# A minibinder against a bacterial flavodoxin-like protein

We begin with a 79-residue helical binder that lays its second helix across the target, a bacterial flavodoxin-like domain-containing protein.

Here is the target: MSYSIVYSSRTGNTALLAQAIREALPQEECSYFGAPHAEALGADTIYVGFWTDKGTCDEQTAHFLQSLTNQKVFLFGTAGFGGAPAYFEQILGRVKENLASGVQVVGTYMCQGKMPQVVRDRYEAMEDSPRRTMMLENFDRALSHPDQQDLDGLKQAVTK

And here is the starting design: MTPEERLARRTERAGEFAVRELKKAREEARERLKPKGEDAIFLLNLEFDFALRMMSKAGAKKNPEAILQALKDFKEAYQ

Structure prediction before any mutation:
Amino acid sequence: MSYSIVYSSRTGNTALLAQAIREALPQEECSYFGAPHAEALGADTIYVGFWTDKGTCDEQTAHFLQSLTNQKVFLFGTAGFGGAPAYFEQILGRVKENLASGVQVVGTYMCQGKMPQVVRDRYEAMEDSPRRTMMLENFDRALSHPDQQDLDGLKQAVTK
Amino acid sequence: MTPEERLARRTERAGEFAVRELKKAREEARERLKPKGEDAIFLLNLEFDFALRMMSKAGAKKNPEAILQALKDFKEAYQ
């Protein structure tokens, strides 16, 4: 069964997930690996990776998903905030709104991903507040993500 | 309607309202922040995502007041 992997990544998080998928699947069956592109459309299953932007996938991923008509897709993604399964479910729900009715979602996976340093610098410069504290704590927790447990969970999700 | 069912409906309505208003507030803030560059817009979008996460957590706990508080917190940060 052939597969392709497309991903859009701002900070490298989604690229790590994409690499883990290719490691978990027969590499000889991978017909395309890289940025969203029409070459990915010929595979039996398309693994599509996004980073979270404004509560949904990034625009590049949205555009690619909207071009699908009847393919099987696995959606994977990262968000800078973790620890909230309801949040991930709502993001995935909005991402699926890009899909035509003929597209079959065969699986999904989301995990936390690290945030760029400009985020920490911004909140460090703010006056003390509970919001500042929460954002700095989230930044520090996110630094190690995606971690090996995240990657292993993704590998299990794609091999089931 | 039971009190549980009433709370669930209030929570759903609060969530729908809060997300709609959050989108409006973000667009208004984006217009003011455009001259400050790409980093300001990135941080605005991050704050938008934080607010959505707080609303999702509050929704899962059926706490409509916390949903609305997350909206208020975002609007105050970008006044």
């Amino acid at each position: 069964m052939s597969y392709s992997i497309v991903y859009s990544s701002r900070t490298g998080n989604t690229a790590l997930l994409a690499q883990a998928i290719r490691e978990a699947l027969p590499q000889e069956e991978c017909s395309y690996f890289g940025a969203p592109h029409a070459e990915a459309l010929g595979a039996d299953t398309i693994y599509v990776g996004f980073w979270t932007d404004k509560g949904t996938c990034d625009e590049q991923t949205a555009h690619f998903l909207q071009s699908l008509t009847n393919q099987k897709v696995f959606l994977f993604g990262t968000a800078g905030f973790g620890g909230a399964p309801a949040y991930f479910e709502q993001i995935l729900g909005r991402v699926k709104e890009n899909l035509a009715s003929g597209v079959q979602v065969v699986g999904t996976y989301m995990c936390q991903g690290k945030m760029p340093q400009v985020v920490r610098d911004r909140y460090e410069a703010m006056e003390d507040s509970p919001r500042r504290t929460m954002m700095l704590e989230n930044f520090d927790r996110a630094l190690s993500h995606p971690d090996q447990q995240d990657l292993d969970g993704l590998k299990q999700a794609v091999t089931k | 309607m039971t009190p549980e069912e009433r709370l669930a409906r209030r929570t759903e309505r609060a969530g729908e309202f809060a997300v709609r208003e959050l989108k409006k507030a973000r667009e208004e803030a984006r217009e003011r922040l455009k001259p400050k560059g790409e980093d300001a817009i990135f941080l605005l979008n991050l704050e938008f995502d934080f607010a959505l996460r707080m609303m999702s957590k509050a929704g899962a706990k059926k706490n409509p007041e916390a949903i609305l508080q997350a909206l208020k917190d975002f609007k105050e940060a970008y006044q």

At one end of that helix, the binder's Phe42, Leu43 and Leu46 gather around target Val119. In the middle, Glu47 pairs with target Arg131, Asp49 meets the target loop at Lys54, and Phe50 lies against target Phe81. Farther along, Arg53 and Ser56 reach target Tyr87.

All the structures and outcomes here are computed predictions, untested by experiment. We compare each variant with the parent sequence, meaning the best design up to that point.

## The hydrophobic patch and the Lys54 loop

Per the model, binding after L43A moves sharply downward. Binder Leu43 rests against target Val119 and Arg122, whereas alanine reaches only Arg122. Nearby, Leu46 loses target Phe81 and Glu47 loses its hydrogen bond to target Tyr123, so leucine's bulk probably helps seat this whole stretch.

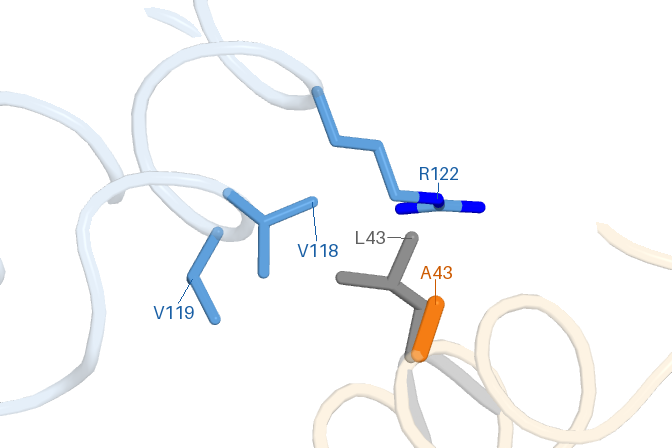
L43A beside target Val118, Val119 and Arg122, with the old side chain gray, the new one orange and target residues blue. In every panel, a dashed line is a polar contact in that particular model; a bond that most other predictions lack is treated as absent in the text.

F50R leaves us with a much weaker predicted binder. The binder's Phe50 ring sits among target Phe81, Arg131, Met134 and Met135. With arginine, the model cannot place the binder reliably. A positive charge presumably suits neither the greasy surroundings nor the neighboring Arg131.

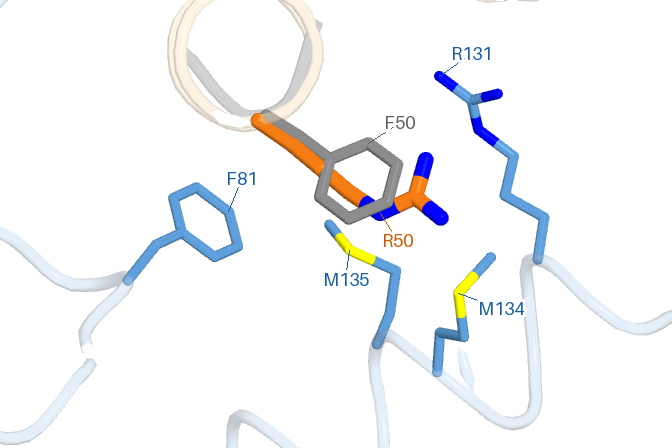
F50R overlaid on the parent's pose, among target Phe81, Arg131, Met134 and Met135.

With D49N, the modelled binder appears to hold the target far less tightly. Binder Asp49 hydrogen-bonds to the backbone of target Lys54 and Gly55 and touches Phe81. Asparagine has nearly the same shape yet yields no dependable arrangement, which suggests that this loop needs the charged carboxylate.

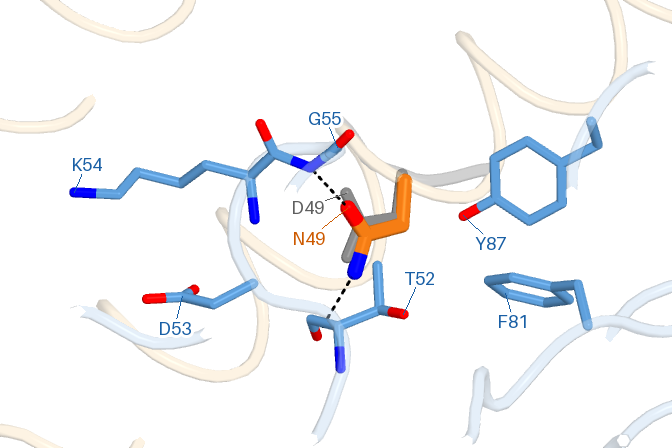
D49N beside target Lys54, Gly55 and Phe81.

Next is the binder carrying D49A, which falls far short of the parent sequence in predicted binding. Alanine's side chain cannot accept those backbone hydrogen bonds, a likely reason why the binder's placement is again uncertain.

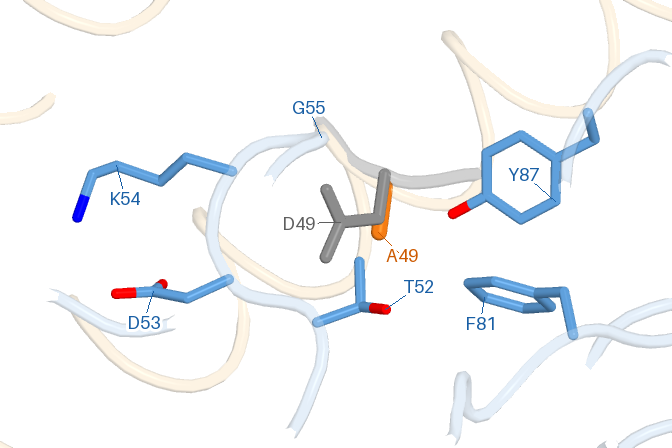
D49A overlaid on the parent's pose, near target Lys54, Gly55 and Phe81.

Bearing D39W, F42S and A60M, the binder is expected to bind much less strongly. In the parent, Asp39 touches target Val118, Phe42 covers target Arg10, Pro116, Val118 and Val119, and Ala60 grazes target Ala86. No trustworthy complex emerges. Losing the ring is a plausible cause, but we cannot separate the three changes.

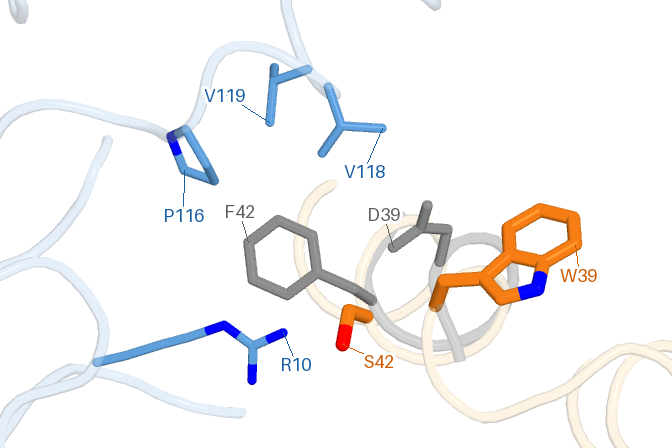
F42S and D39W overlaid on the parent's pose, near target Arg10, Pro116, Val118 and Val119.

Relative to the parent sequence, D49V makes the computed interaction far weaker, with no settled binding position. Valine offers hydrophobic bulk but no side-chain partner for the target backbone. Alongside asparagine and alanine, it points to a specific need for aspartate's acidic group. The starting design is still our parent.

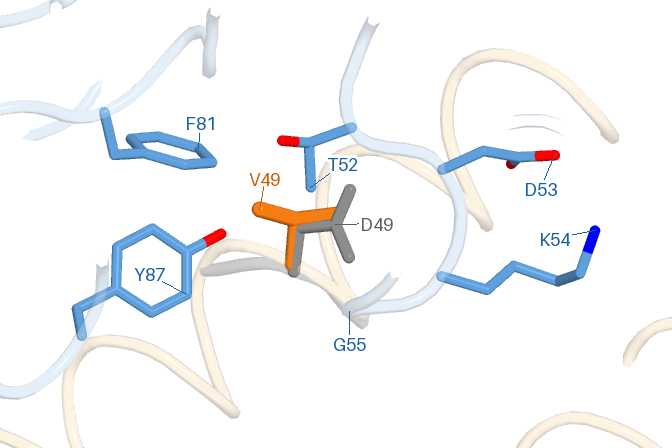
D49V overlaid on the parent's pose, near target Lys54, Gly55 and Phe81.

## The edges of the interface

Predicted binding moves upward after E47D. Binder Glu47 hydrogen-bonds to target Tyr123 and forms a salt bridge with Arg131. The shorter aspartate gives up Tyr123 but pairs with both Arg122 and Arg131, perhaps a better match for this positive edge. We carry E47D forward.

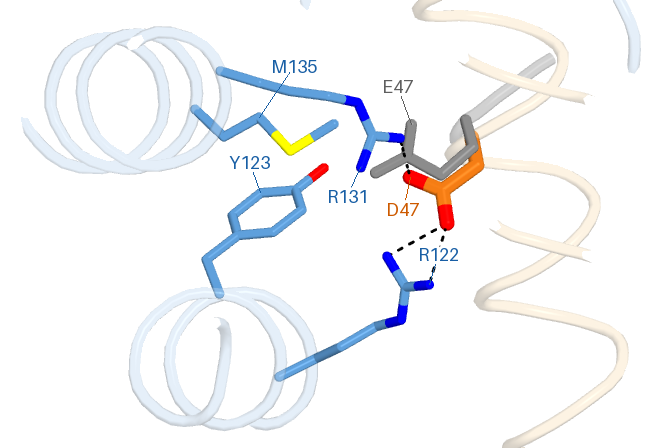
E47D among target Arg122, Tyr123 and Arg131.

S56A leaves the design a stronger binder in the model. Binder Ser56 touches target Tyr87 and hydrogen-bonds to Gln90, while alanine nestles against Ala86 and Tyr87. That bond is lost, as is Phe50's contact with target Arg131, so a small nonpolar group may simply fit here better. S56A joins the parent sequence.

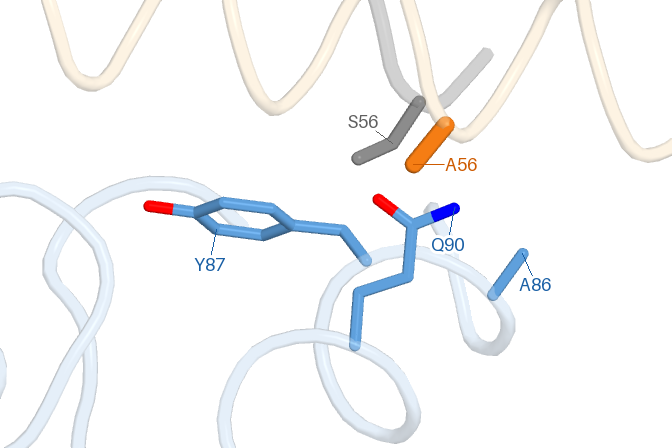
S56A beside target Ala86, Tyr87 and Gln90.

With R10E, D47E and R53K, the modelled binder appears to hold on about as tightly. Binder position 10 makes no lasting target contact either way. Glu47 keeps the bonds to target Tyr123 and Arg131 that Asp47 makes in this parent, and Lys53 copies arginine's contacts, including a hydrogen bond to the target's Gly82 backbone. Individual effects could be cancelling, and we keep the parent.

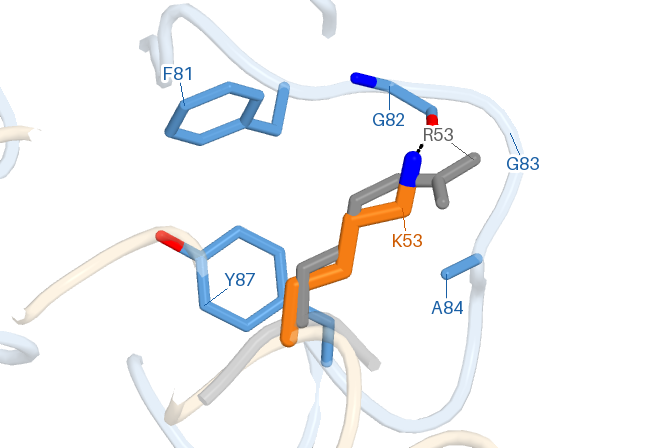
R53K beside target Phe81, Gly82, Ala84 and Tyr87.

Now take the binder carrying F48M, which outperforms the parent sequence in predicted binding. Both side chains lean on target Lys54, and binder Phe50 regains target Arg131. Flexible methionine may settle more easily than a ring, though the contacts offer little explanation. We keep F48M.

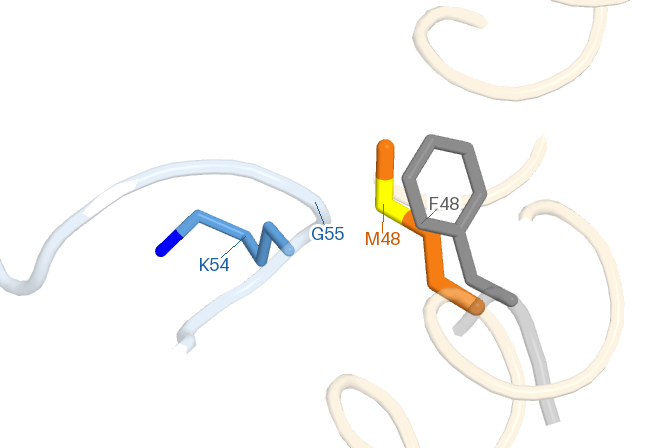
F48M beside target Lys54 and Gly55.

Bearing D39E, the binder has essentially unchanged predicted strength. The longer glutamate rests on target Val118, which aspartate only brushes. Extra contact at this end of the helix seems to add little, so Asp39 stays.

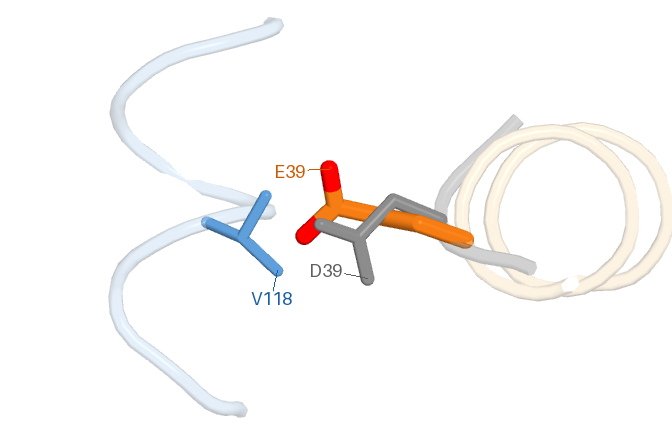
D39E beside target Val118.

## Around target Phe81 and Arg122

Relative to the parent sequence, L46Y, R53Y and Y78N together make the computed interaction stronger. Binder Tyr46 retains leucine's contacts with target Phe81, Met115 and Val119 and adds Pro116. Tyr53 keeps the hydrogen bond to the target's Gly82 backbone, packs against that glycine, and removes a positive charge near target Arg141.

There are losses too: Asn78, on the third helix, lacks tyrosine's hydrogen bond to target Arg122, Phe42 leaves target Val118, and Asp47 no longer pairs with target Arg131. This variant alone cannot assign credit, and all three changes go forward.

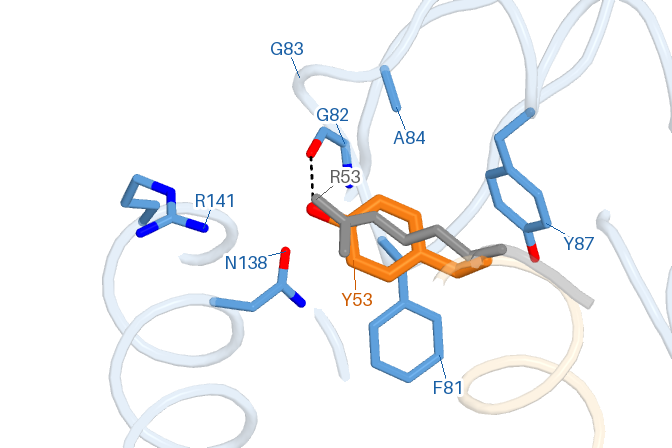
R53Y among target Phe81, Gly82, Tyr87 and Arg141.

Per the model, binding after F42Q, F50P and A77G drops steeply. Binder Phe42 covers target Arg10 and Pro116, Phe50 fills the patch by target Phe81, and Ala77 skims target Arg122 and Arg131. The variant has no reliable placement. Losing two rings and putting proline inside a helix could each contribute.

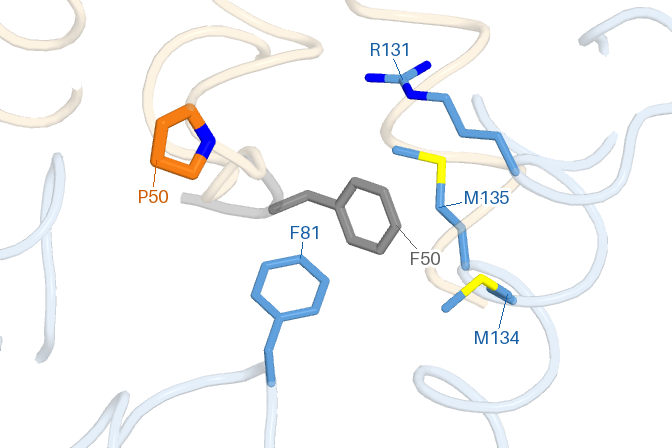
F50P overlaid on the parent's pose, among target Phe81, Arg131, Met134 and Met135.

D47M, L52I and A77L leave us with a far weaker predicted binder. Each gains packing: Met47 on target Tyr123 and Met135, Ile52 on target Gly55 and Tyr87, and Leu77 on target Met126. However, Asp47's salt bridge to target Arg122 disappears, and Tyr46 loses target Phe81. Those losses may outweigh the gains, though no single change is isolated.

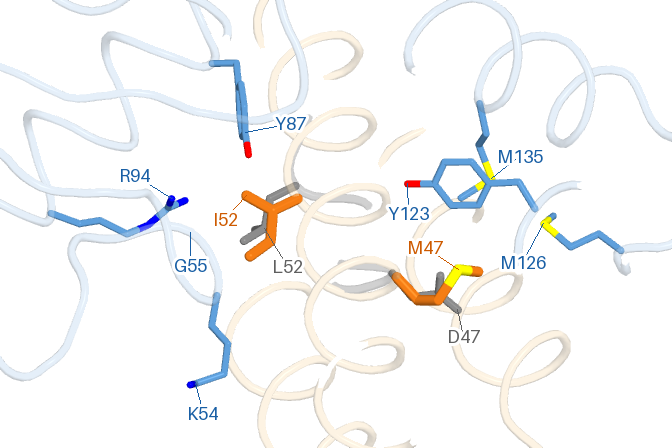
D47M and L52I with target Gly55, Tyr87, Tyr123 and Met135.

With M48I, the binder appears in the model to bind about as tightly. Isoleucine lies against target Lys54 just as methionine does, suggesting that either nonaromatic, hydrophobic side chain will serve. We retain Met48.

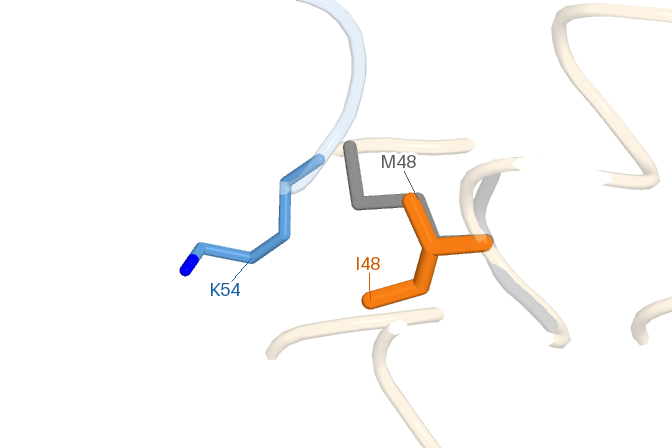
M48I beside target Lys54.

Here is the binder carrying Y53G, which roughly matches the parent sequence in predicted binding. Glycine loses the hydrogen bond to target Gly82 and hardly reaches Phe81, Ala84 or Tyr87. Its neighbors may compensate, since binder Asp49 and Leu52 gain contacts with target Tyr87, and binder Met54 meets target Phe81. Tyr53 stays, although its ring seems dispensable.

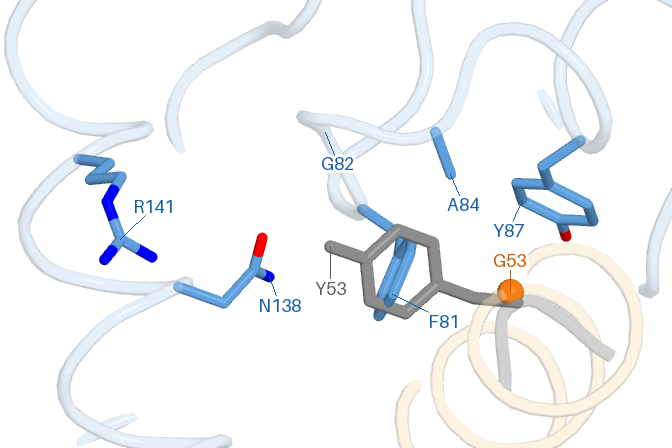
Y53G near target Phe81, Gly82, Ala84 and Tyr87.

Bearing Y53R, the binder is expected to bind far less strongly. Arginine retains the bond to target Gly82 and most of tyrosine's packing, while binder Tyr46 shifts off target Pro116 and Met54 loses target Met134. Because glycine is tolerated, arginine itself is probably the trouble. Repulsion from target Arg141 is a candidate, although that close approach appears in earlier parents and not in this variant.

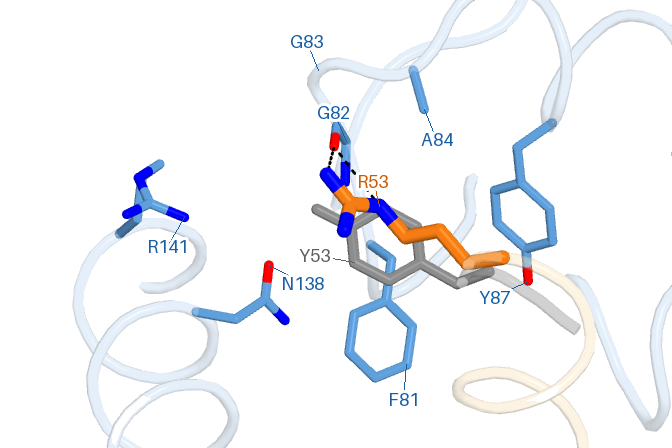
Y53R among target Phe81, Gly82, Tyr87 and Arg141.

Relative to the parent sequence, D49W, L52E and A56K make the predicted interaction much weaker, and the model finds no convincing fit. Tryptophan removes the carboxylate that holds the target's Lys54 loop. Charges also replace Leu52, which grazes that loop, and Ala56, which sits on target Ala86 and Tyr87. The earlier single changes suggest that losing Asp49 could be enough.

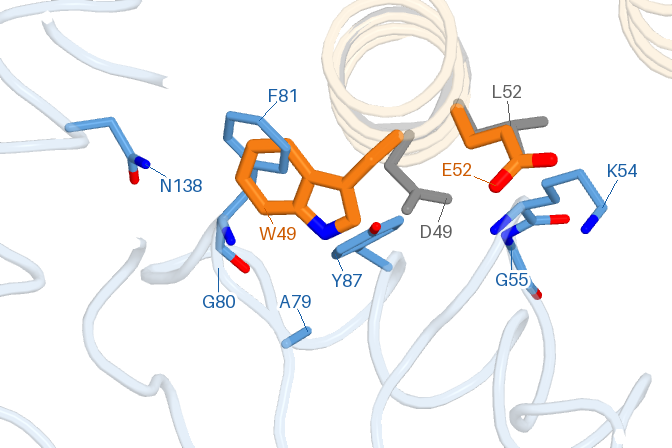
D49W and L52E overlaid on the parent's pose, near target Lys54, Gly55, Phe81 and Tyr87.

Computed binding moves downward after D47L. Leucine trades the salt bridge with target Arg122 for packing on Tyr123, and binder Tyr46 and Asp49 both lose target Phe81. A new salt bridge between binder Asp73 and target Arg131 apparently falls short of compensating. Position 47 seems to prefer an acid, and aspartate stays.

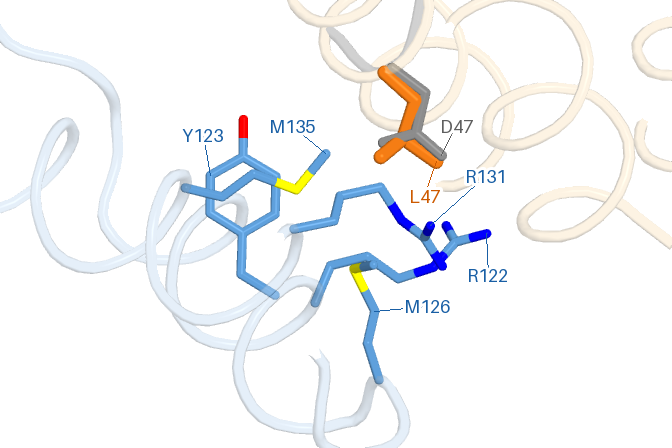
D47L among target Arg122, Tyr123 and Arg131.

## The interface as a whole

The best design carries E47D, S56A, F48M, L46Y, R53Y and Y78N. It is predicted to bind far better than the starting design, and its interface is modelled with confidence.

Its sequence is: MTPEERLARRTERAGEFAVRELKKAREEARERLKPKGEDAIFLLNYDMDFALYMMAKAGAKKNPEAILQALKDFKEANQ

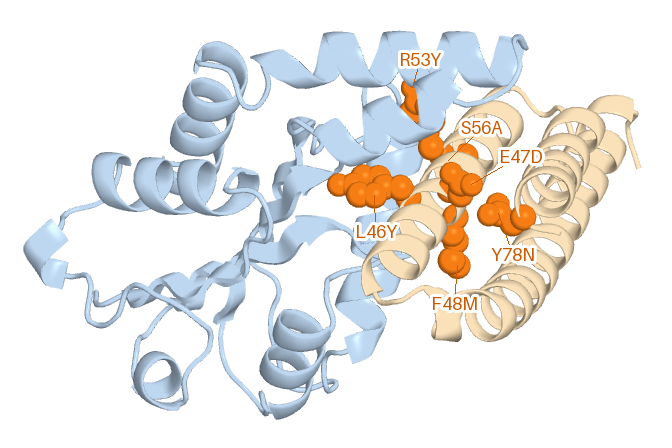
The final complex, with the target pale blue, the binder pale orange and side chains that differ from the start as orange spheres.

So what does this target want? The predictions favor a helix anchored by Asp49, whose carboxylate holds the backbone of target Lys54 and Gly55. They favor hydrophobic bulk nearby, with Leu43 against target Val119 and Phe50 among target Phe81, Met134 and Met135. Binder Phe42 and Tyr46 extend that surface, though we see those positions changed only in combinations.

At the edges, the predictions favor an acid at binder position 47, facing the target's arginines, methionine or isoleucine at 48, and a small nonpolar alanine at 56. Position 53 accepts tyrosine or glycine. They argue against replacing Asp49, trimming Leu43 to alanine, making position 47 hydrophobic, or placing arginine at 50 or 53.